Designing a minibinder against PilF

The target is the Tfp pilus assembly protein PilF from Povalibacter: MLLLSALALLASCSSSPNRERVQLMQLARQADLNYQSGKFDVARQQYERLVAANPRFVPGHLRLGALAYRKGDVSSARERFEIATRLDPRNEQAKYNLAMLHLNEASRLLNDYAKLTAKATHRQDVLVLLSHLKEFGEK

The starting binder has 77 residues: MSDKERKEEEIKFLMERLDRLHKIMQLVMKVLEEVEEEMEEGEDEELEEVKEDLEKLFQAALEMYQMSFSKLIALLM

In silico complex, binder last:
Amino acid sequence: MLLLSALALLASCSSSPNRERVQLMQLARQADLNYQSGKFDVARQQYERLVAANPRFVPGHLRLGALAYRKGDVSSARERFEIATRLDPRNEQAKYNLAMLHLNEASRLLNDYAKLTAKATHRQDVLVLLSHLKEFGEK
Amino acid sequence: MSDKERKEEEIKFLMERLDRLHKIMQLVMKVLEEVEEEMEEGEDEELEEVKEDLEKLFQAALEMYQMSFSKLIALLM
Repeated sequence: MLLLSALALLASCSSSPNRERVQLMQLARQADLNYQSGKFDVARQQYERLVAANPRFVPGHLRLGALAYRKGDVSSARERFEIATRLDPRNEQAKYNLAMLHLNEASRLLNDYAKLTAKATHRQDVLVLLSHLKEFGEK
Repeated sequence: MSDKERKEEEIKFLMERLDRLHKIMQLVMKVLEEVEEEMEEGEDEELEEVKEDLEKLFQAALEMYQMSFSKLIALLM
């Protein structure tokens, strides 16, 4: 009884955590390759597995946010970038992605104001702002 | 590409981004002033919502500006 328990503890400590960590590292490398080669559905599934195994995996949340944004799923993209910022407040990419999302979302409300204002000069100034926001987002 | 050429291209990219963000912030301030002028002529709940969103837009642009400026300074040092 005691010898079997000791062997099980040693086997558990010596092999399973290291093997899983290596497998997750390999999965992350594969996901990055698929993302860079444009295989977005496969990459998304792989990043979903990575963040499920480690909910604190910031690069996974950033990639999932970017993939959601590419599909036009703004709410999912915001959620992912907010998670990334919360996990690592100093992550400049997470902060940049969230700020970029805010810039793009403002365009819809500014279009509403352009329709609301009765003053032609104010409408023109909004339209100029909207064109600069669009150009910035395309770069 | 050499390290010098890569660094020079990054500096150019950052300077262009700073210029675009500066223009966006100037335009936001102008539109915000115009919205505030319209609000003085009469209360409008929709205008208050637009003002609040413009303020958020300015802050996002300013944050991006500050991040880009910090990167540029680091490259020039």

Two binder helices lie across a mostly helical site. The first follows target H122 through F136, the second follows target K95 through L110, and both reach target Y113. The structures here are models, and every effect on binding is computed rather than measured. Each variant is made from the working design, the best so far, and its edits carry forward only if it improves on that design.

What does V28I+V35T+E37R do on the first helix? Predicted affinity falls sharply. Binder I28 still meets target L129, but T35 loses valine's contact with target Y113, and R37 finds no lasting partner where glutamate grazed target K119 and H122. Binder E38 also loses its packing against Y113 and its hydrogen bond to target T117. Polar threonine may be a poor neighbor for the Y113 ring.

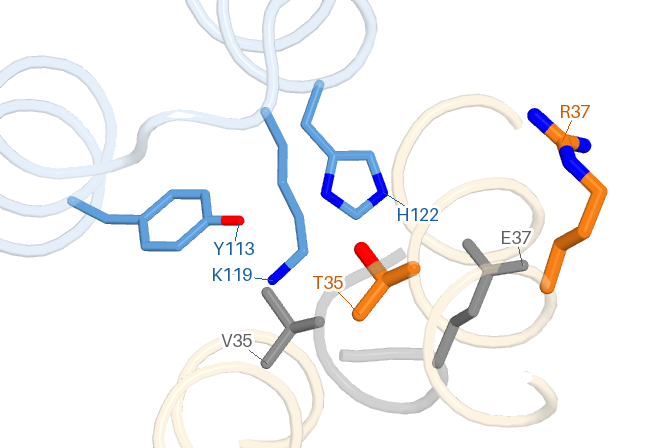
V35T and E37R near target Y113, K119 and H122, with old side chains gray, new ones orange and target residues blue. Each close-up shows one of several predicted models, with close polar atoms joined by dashes; the description keeps to bonds found in a majority of the models.

How does L27I+V50M+A60E, spanning both helices, fare? It is a far poorer predicted binder, with no reliable placement on the target. Originally, binder L27 meets target V128, L129 and H132, V50 meets target Y113, and A60 meets target A99. Forcing a charged glutamate against that alanine could be costly, though the edits cannot be separated.

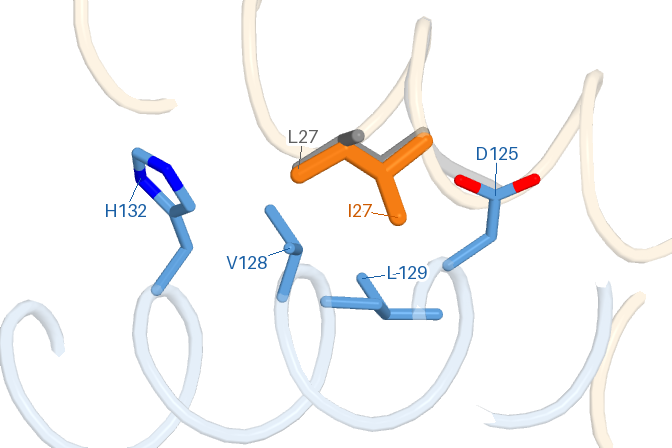
L27I overlaid on the working design's pose, with target D125, V128, L129 and H132.

What about V28I alone? Predicted affinity is essentially unchanged. Valine and isoleucine both rest against target L129, so the extra carbon seems tolerated. This suggests that the first variant's loss involves V35T, E37R or the combination.

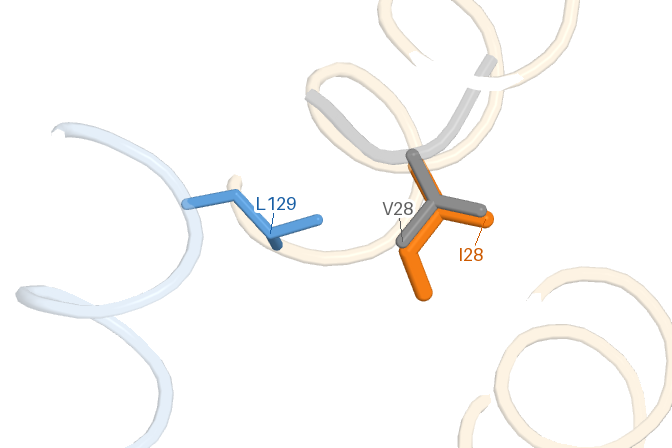
V28I beside target L129.

Does shortening a first-helix acid with E34D matter? Predicted binding stays about level. Aspartate keeps contact with target H122 and no longer presses on target D125, but its negative charge remains close to that acid, so any repulsion probably persists.

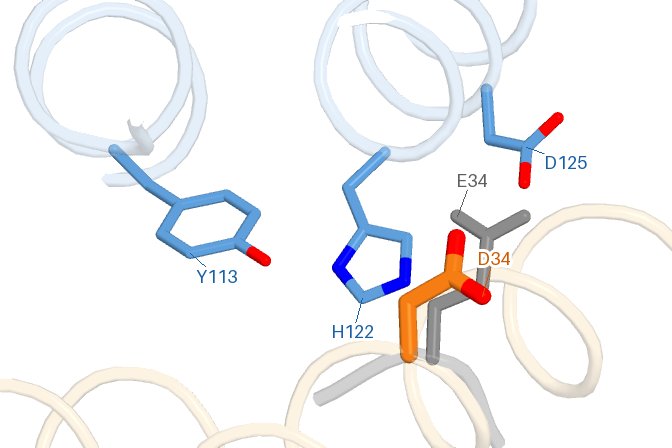
E34D with target Y113, H122 and D125.

What follows from V28L+E34L+K71H? It is predicted to weaken binding greatly. The edits alter the side chain against target L129, remove the acid near target D125, and replace a second-helix lysine that grazes target E92. No dependable bound arrangement emerges, so contacts cannot identify the cause.

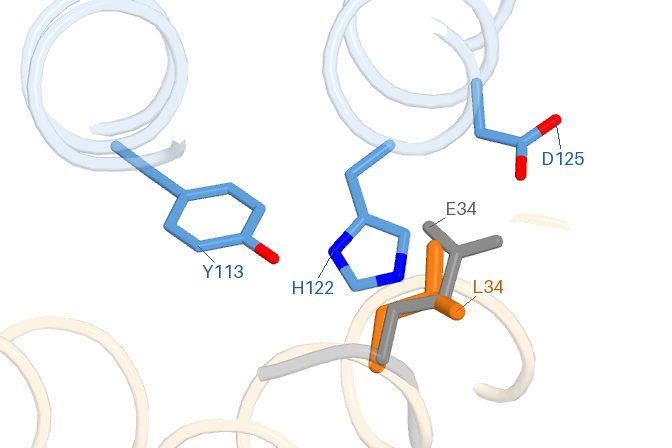
E34L with target Y113, H122 and D125.

What happens with D53A, on the second helix? It is predicted to strengthen binding, and it enters the working design. Aspartate lay against target L109, while alanine meets both L109 and A106. A small nonpolar group probably suits this patch because no charge must be stripped of water. Farther along, binder E63 now touches target K95 and binder K71 forms a salt bridge with target E92, although binder M64 leaves target M100.

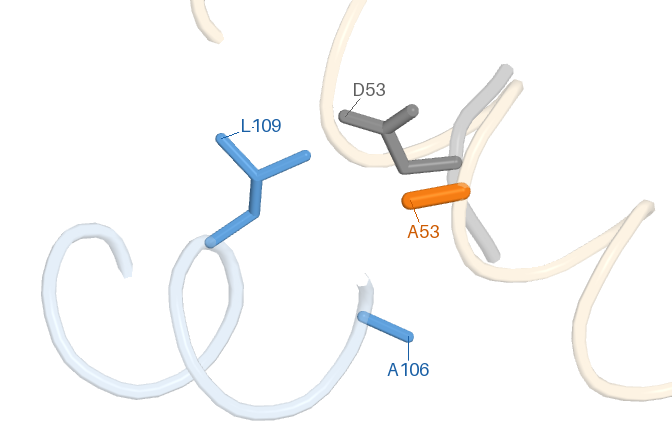
D53A beside target A106 and L109.

And E38D+E41D+L47E, near the turn between the helices? Predicted affinity hardly moves. Binder D38 keeps hydrogen bonds to target Y113 and H122 but loses the one to T117. Binder D41 gives up a salt bridge to target K119, and E47 only brushes the Y113 ring that leucine lay against. These lost contacts appear dispensable.

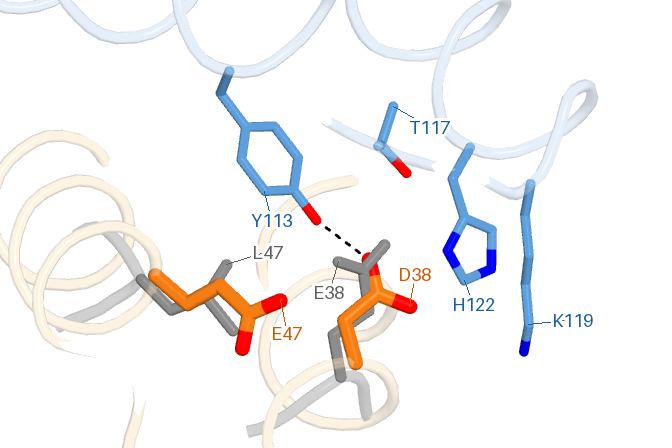
E38D and L47E with target Y113, T117, K119 and H122.

How does the second helix take L54F? The edit is predicted to diminish binding. Leucine touches target L110, and phenylalanine reaches Y113 and L129 as well. However, binder V31 loses target L129, binder A53 loses target A106, and the salt bridge to target E92 disappears. The bulky ring may gain its contacts by displacing its neighbors.

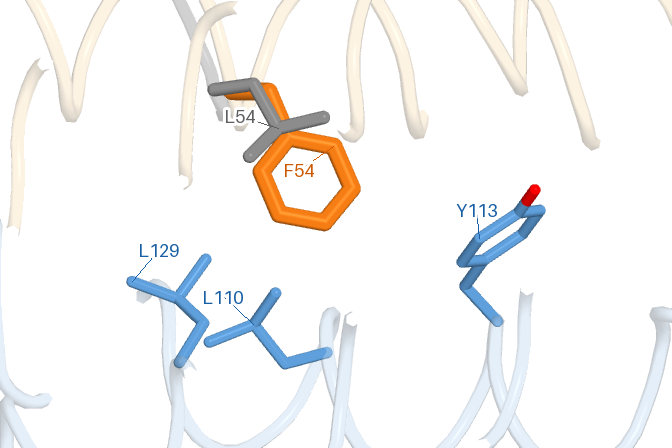
L54F among target L110, Y113 and L129.

What does M67Q change, farther along that helix? It is neither a better nor a poorer predicted binder. Methionine lies against target E92, K95 and Y96, whereas polar glutamine keeps only E92, and binder E63 loses K95 too. A hydrophobic side chain seems optional here.

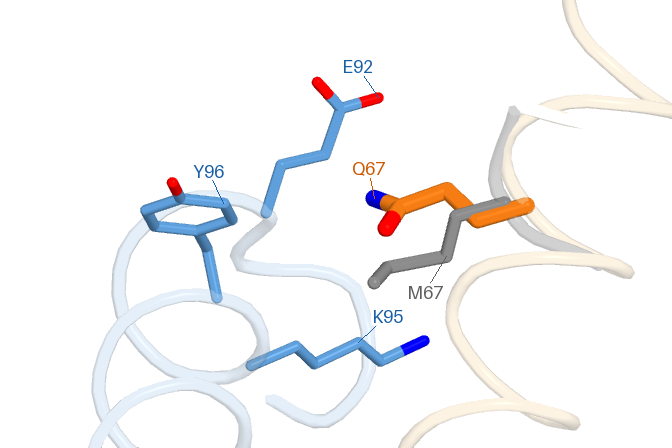
M67Q with target E92, K95 and Y96.

Where does E34Y+E46Q+K56R lead? Predicted affinity rises, and all three edits join the working design. Binder Y34 still lies against target H122 and D125, but offers D125 a hydrogen bond in place of a like charge. On the second helix, Q46 grazes target D112 and Y113 instead of L116, and R56 sits more firmly against target H102, though near the positive target R78. The tyrosine is a plausible contributor, but no variant isolates it.

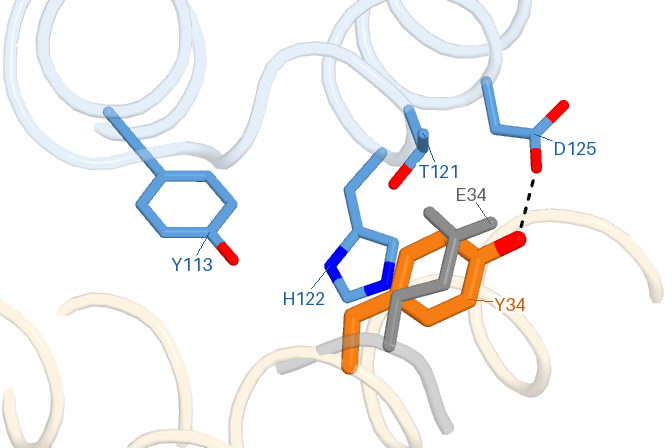
E34Y with target Y113, T121, H122 and D125.

What would you expect of I24R+V35I+L54Y? It is predicted to destabilize the complex severely, leaving no trustworthy pose. Binder I24, on the first helix, had nestled among target H132, L133 and F136, where arginine would probably bury a charge. Y54 may crowd the region around target L110, as proposed for phenylalanine. V35I, by target Y113, is chemically milder, but its share is unknown.

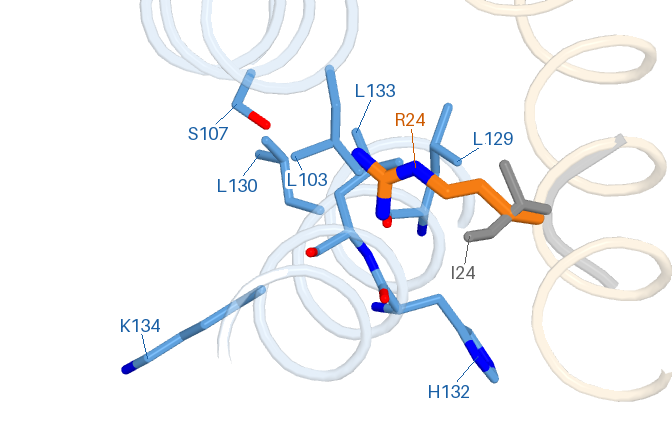
I24R overlaid on the working design's pose, with target residues including L129, H132 and L133.

How about V31L+R56S+L57I, across both helices? Predicted affinity falls steeply. Binder L31 adds target D125 to its contacts with V126 and L129, and I57 adds target L110 to L103, A106 and L133, while S56 nearly lets go of target H102. Other contacts form, but binder R20, I24 and L27 lose target K139, F136 and H132, respectively. Reshaping the hydrophobic core may disturb the fit, though these mixed changes do not explain so large a drop.

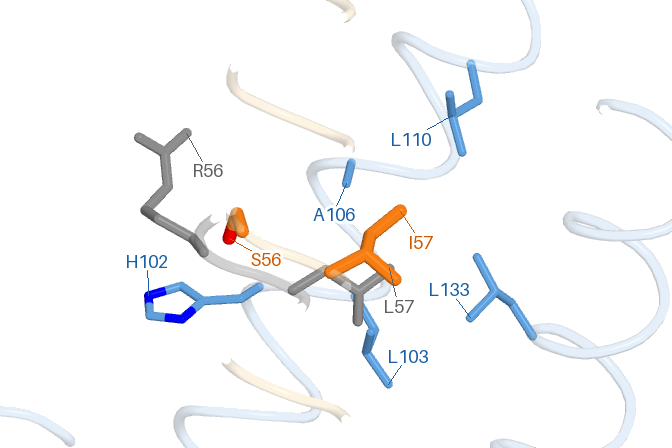
L57I and R56S with target H102, L103, A106, L110 and L133.

What comes of R20T+A60G+S68Y? It is predicted to boost binding and becomes the working design. On the first helix, T20 keeps target F136, adds H132 and removes a positive charge beside target K139. On the second, Y68 reaches F136 where serine had no steady partner, and G60 retains only faint contact with target A99. Binder R17 also gains packing against F136 and a hydrogen bond to its backbone. Enclosing that ring and easing repulsion may together outweigh packing lost elsewhere.

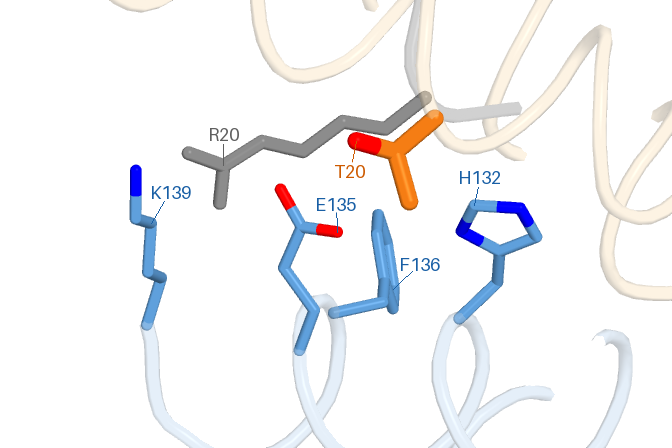
R20T with target H132, E135, F136 and K139.

What is the effect of L27F+L47M+M64W? The variant is a poorer predicted binder. Binder F27 adds target H132 to leucine's contacts, M47 keeps target Y113, and W64 extends beyond target Y96 and A99 to M100 and F136. Meanwhile binder K30 loses its salt bridge to target D125. The larger rings may shift the helices enough to cost more than they add.

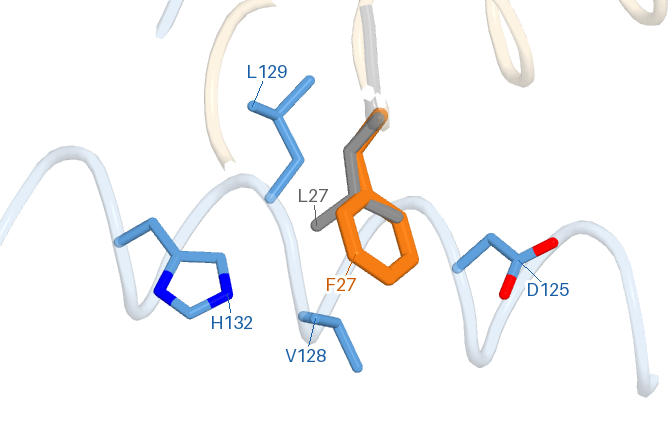
L27F with target D125, V128, L129 and H132.

Does F13W+E38D+V50T shift the balance? Predicted binding is much the same. Early in the first helix, W13 just grazes target K139, where phenylalanine had no stable contact. Binder D38 keeps the hydrogen bond to target Y113 while its packing moves to T117, and T50 trades target Y113 for L109. The shorter acid again appears adequate.

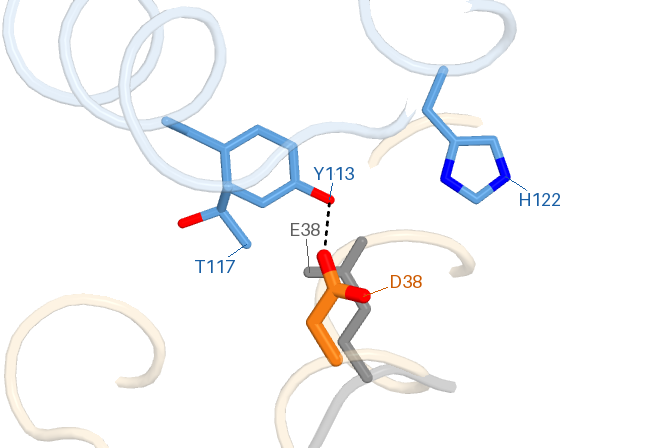
E38D with target Y113, T117 and H122.

And what of Y34F+V35L+L54I? Predicted affinity holds roughly steady, so the working design stands. Binder L35 and I54 preserve contacts with target Y113 and L110, respectively, though binder I24 loses target F136. F34 stays against target H122 and D125 without the hydrogen bond, suggesting that tyrosine's hydroxyl is not essential.

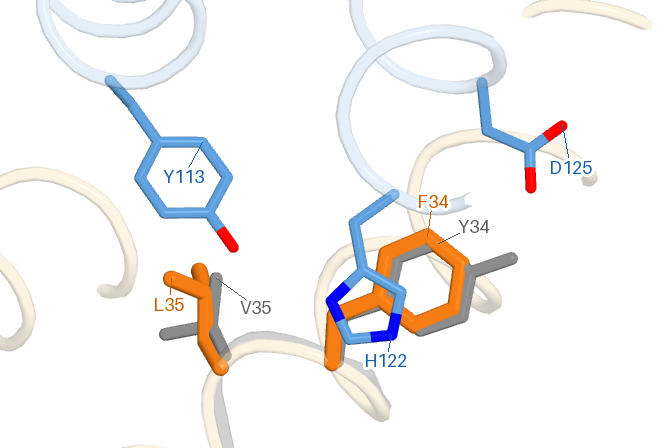
Y34F and V35L with target Y113, H122 and D125.

The best design overall carries R20T+E34Y+E46Q+D53A+K56R+A60G+S68Y and is a far better predicted binder than the start.

Its sequence is: MSDKERKEEEIKFLMERLDTLHKIMQLVMKVLEYVEEEMEEGEDEQLEEVKEALERLFQGALEMYQMYFSKLIALLM

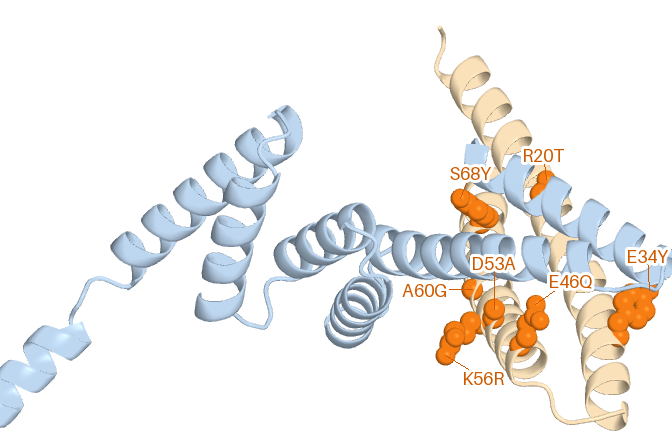
The final complex, with the target pale blue, the binder pale orange and side chains that differ from the start as orange spheres.

What, then, does this target want? The predictions favor an aliphatic core, with binder I24, L27, V28 and V31 along target V126 through F136, and binder L54 and L57 against target L103, A106 and L110. Beside them, position 53 does better with alanine than aspartate, the only gain traced to a single edit. Around target Y113, the favored design keeps a nonpolar residue at binder 35 and a hydrogen-bonding acid at 38.

With less certainty about individual edits, the predictions also favor an aromatic residue at binder 34 facing target H122 and D125, a small neutral residue at 20, and tyrosine at 68 helping to surround target F136. They argue against an aromatic ring at binder 54 and, from combined edits, against charges at 24 or 60, added bulk at 27 and 64, and reshaping 31 and 57. In these models, matching the size and polarity of each patch matters more than touching more of the target.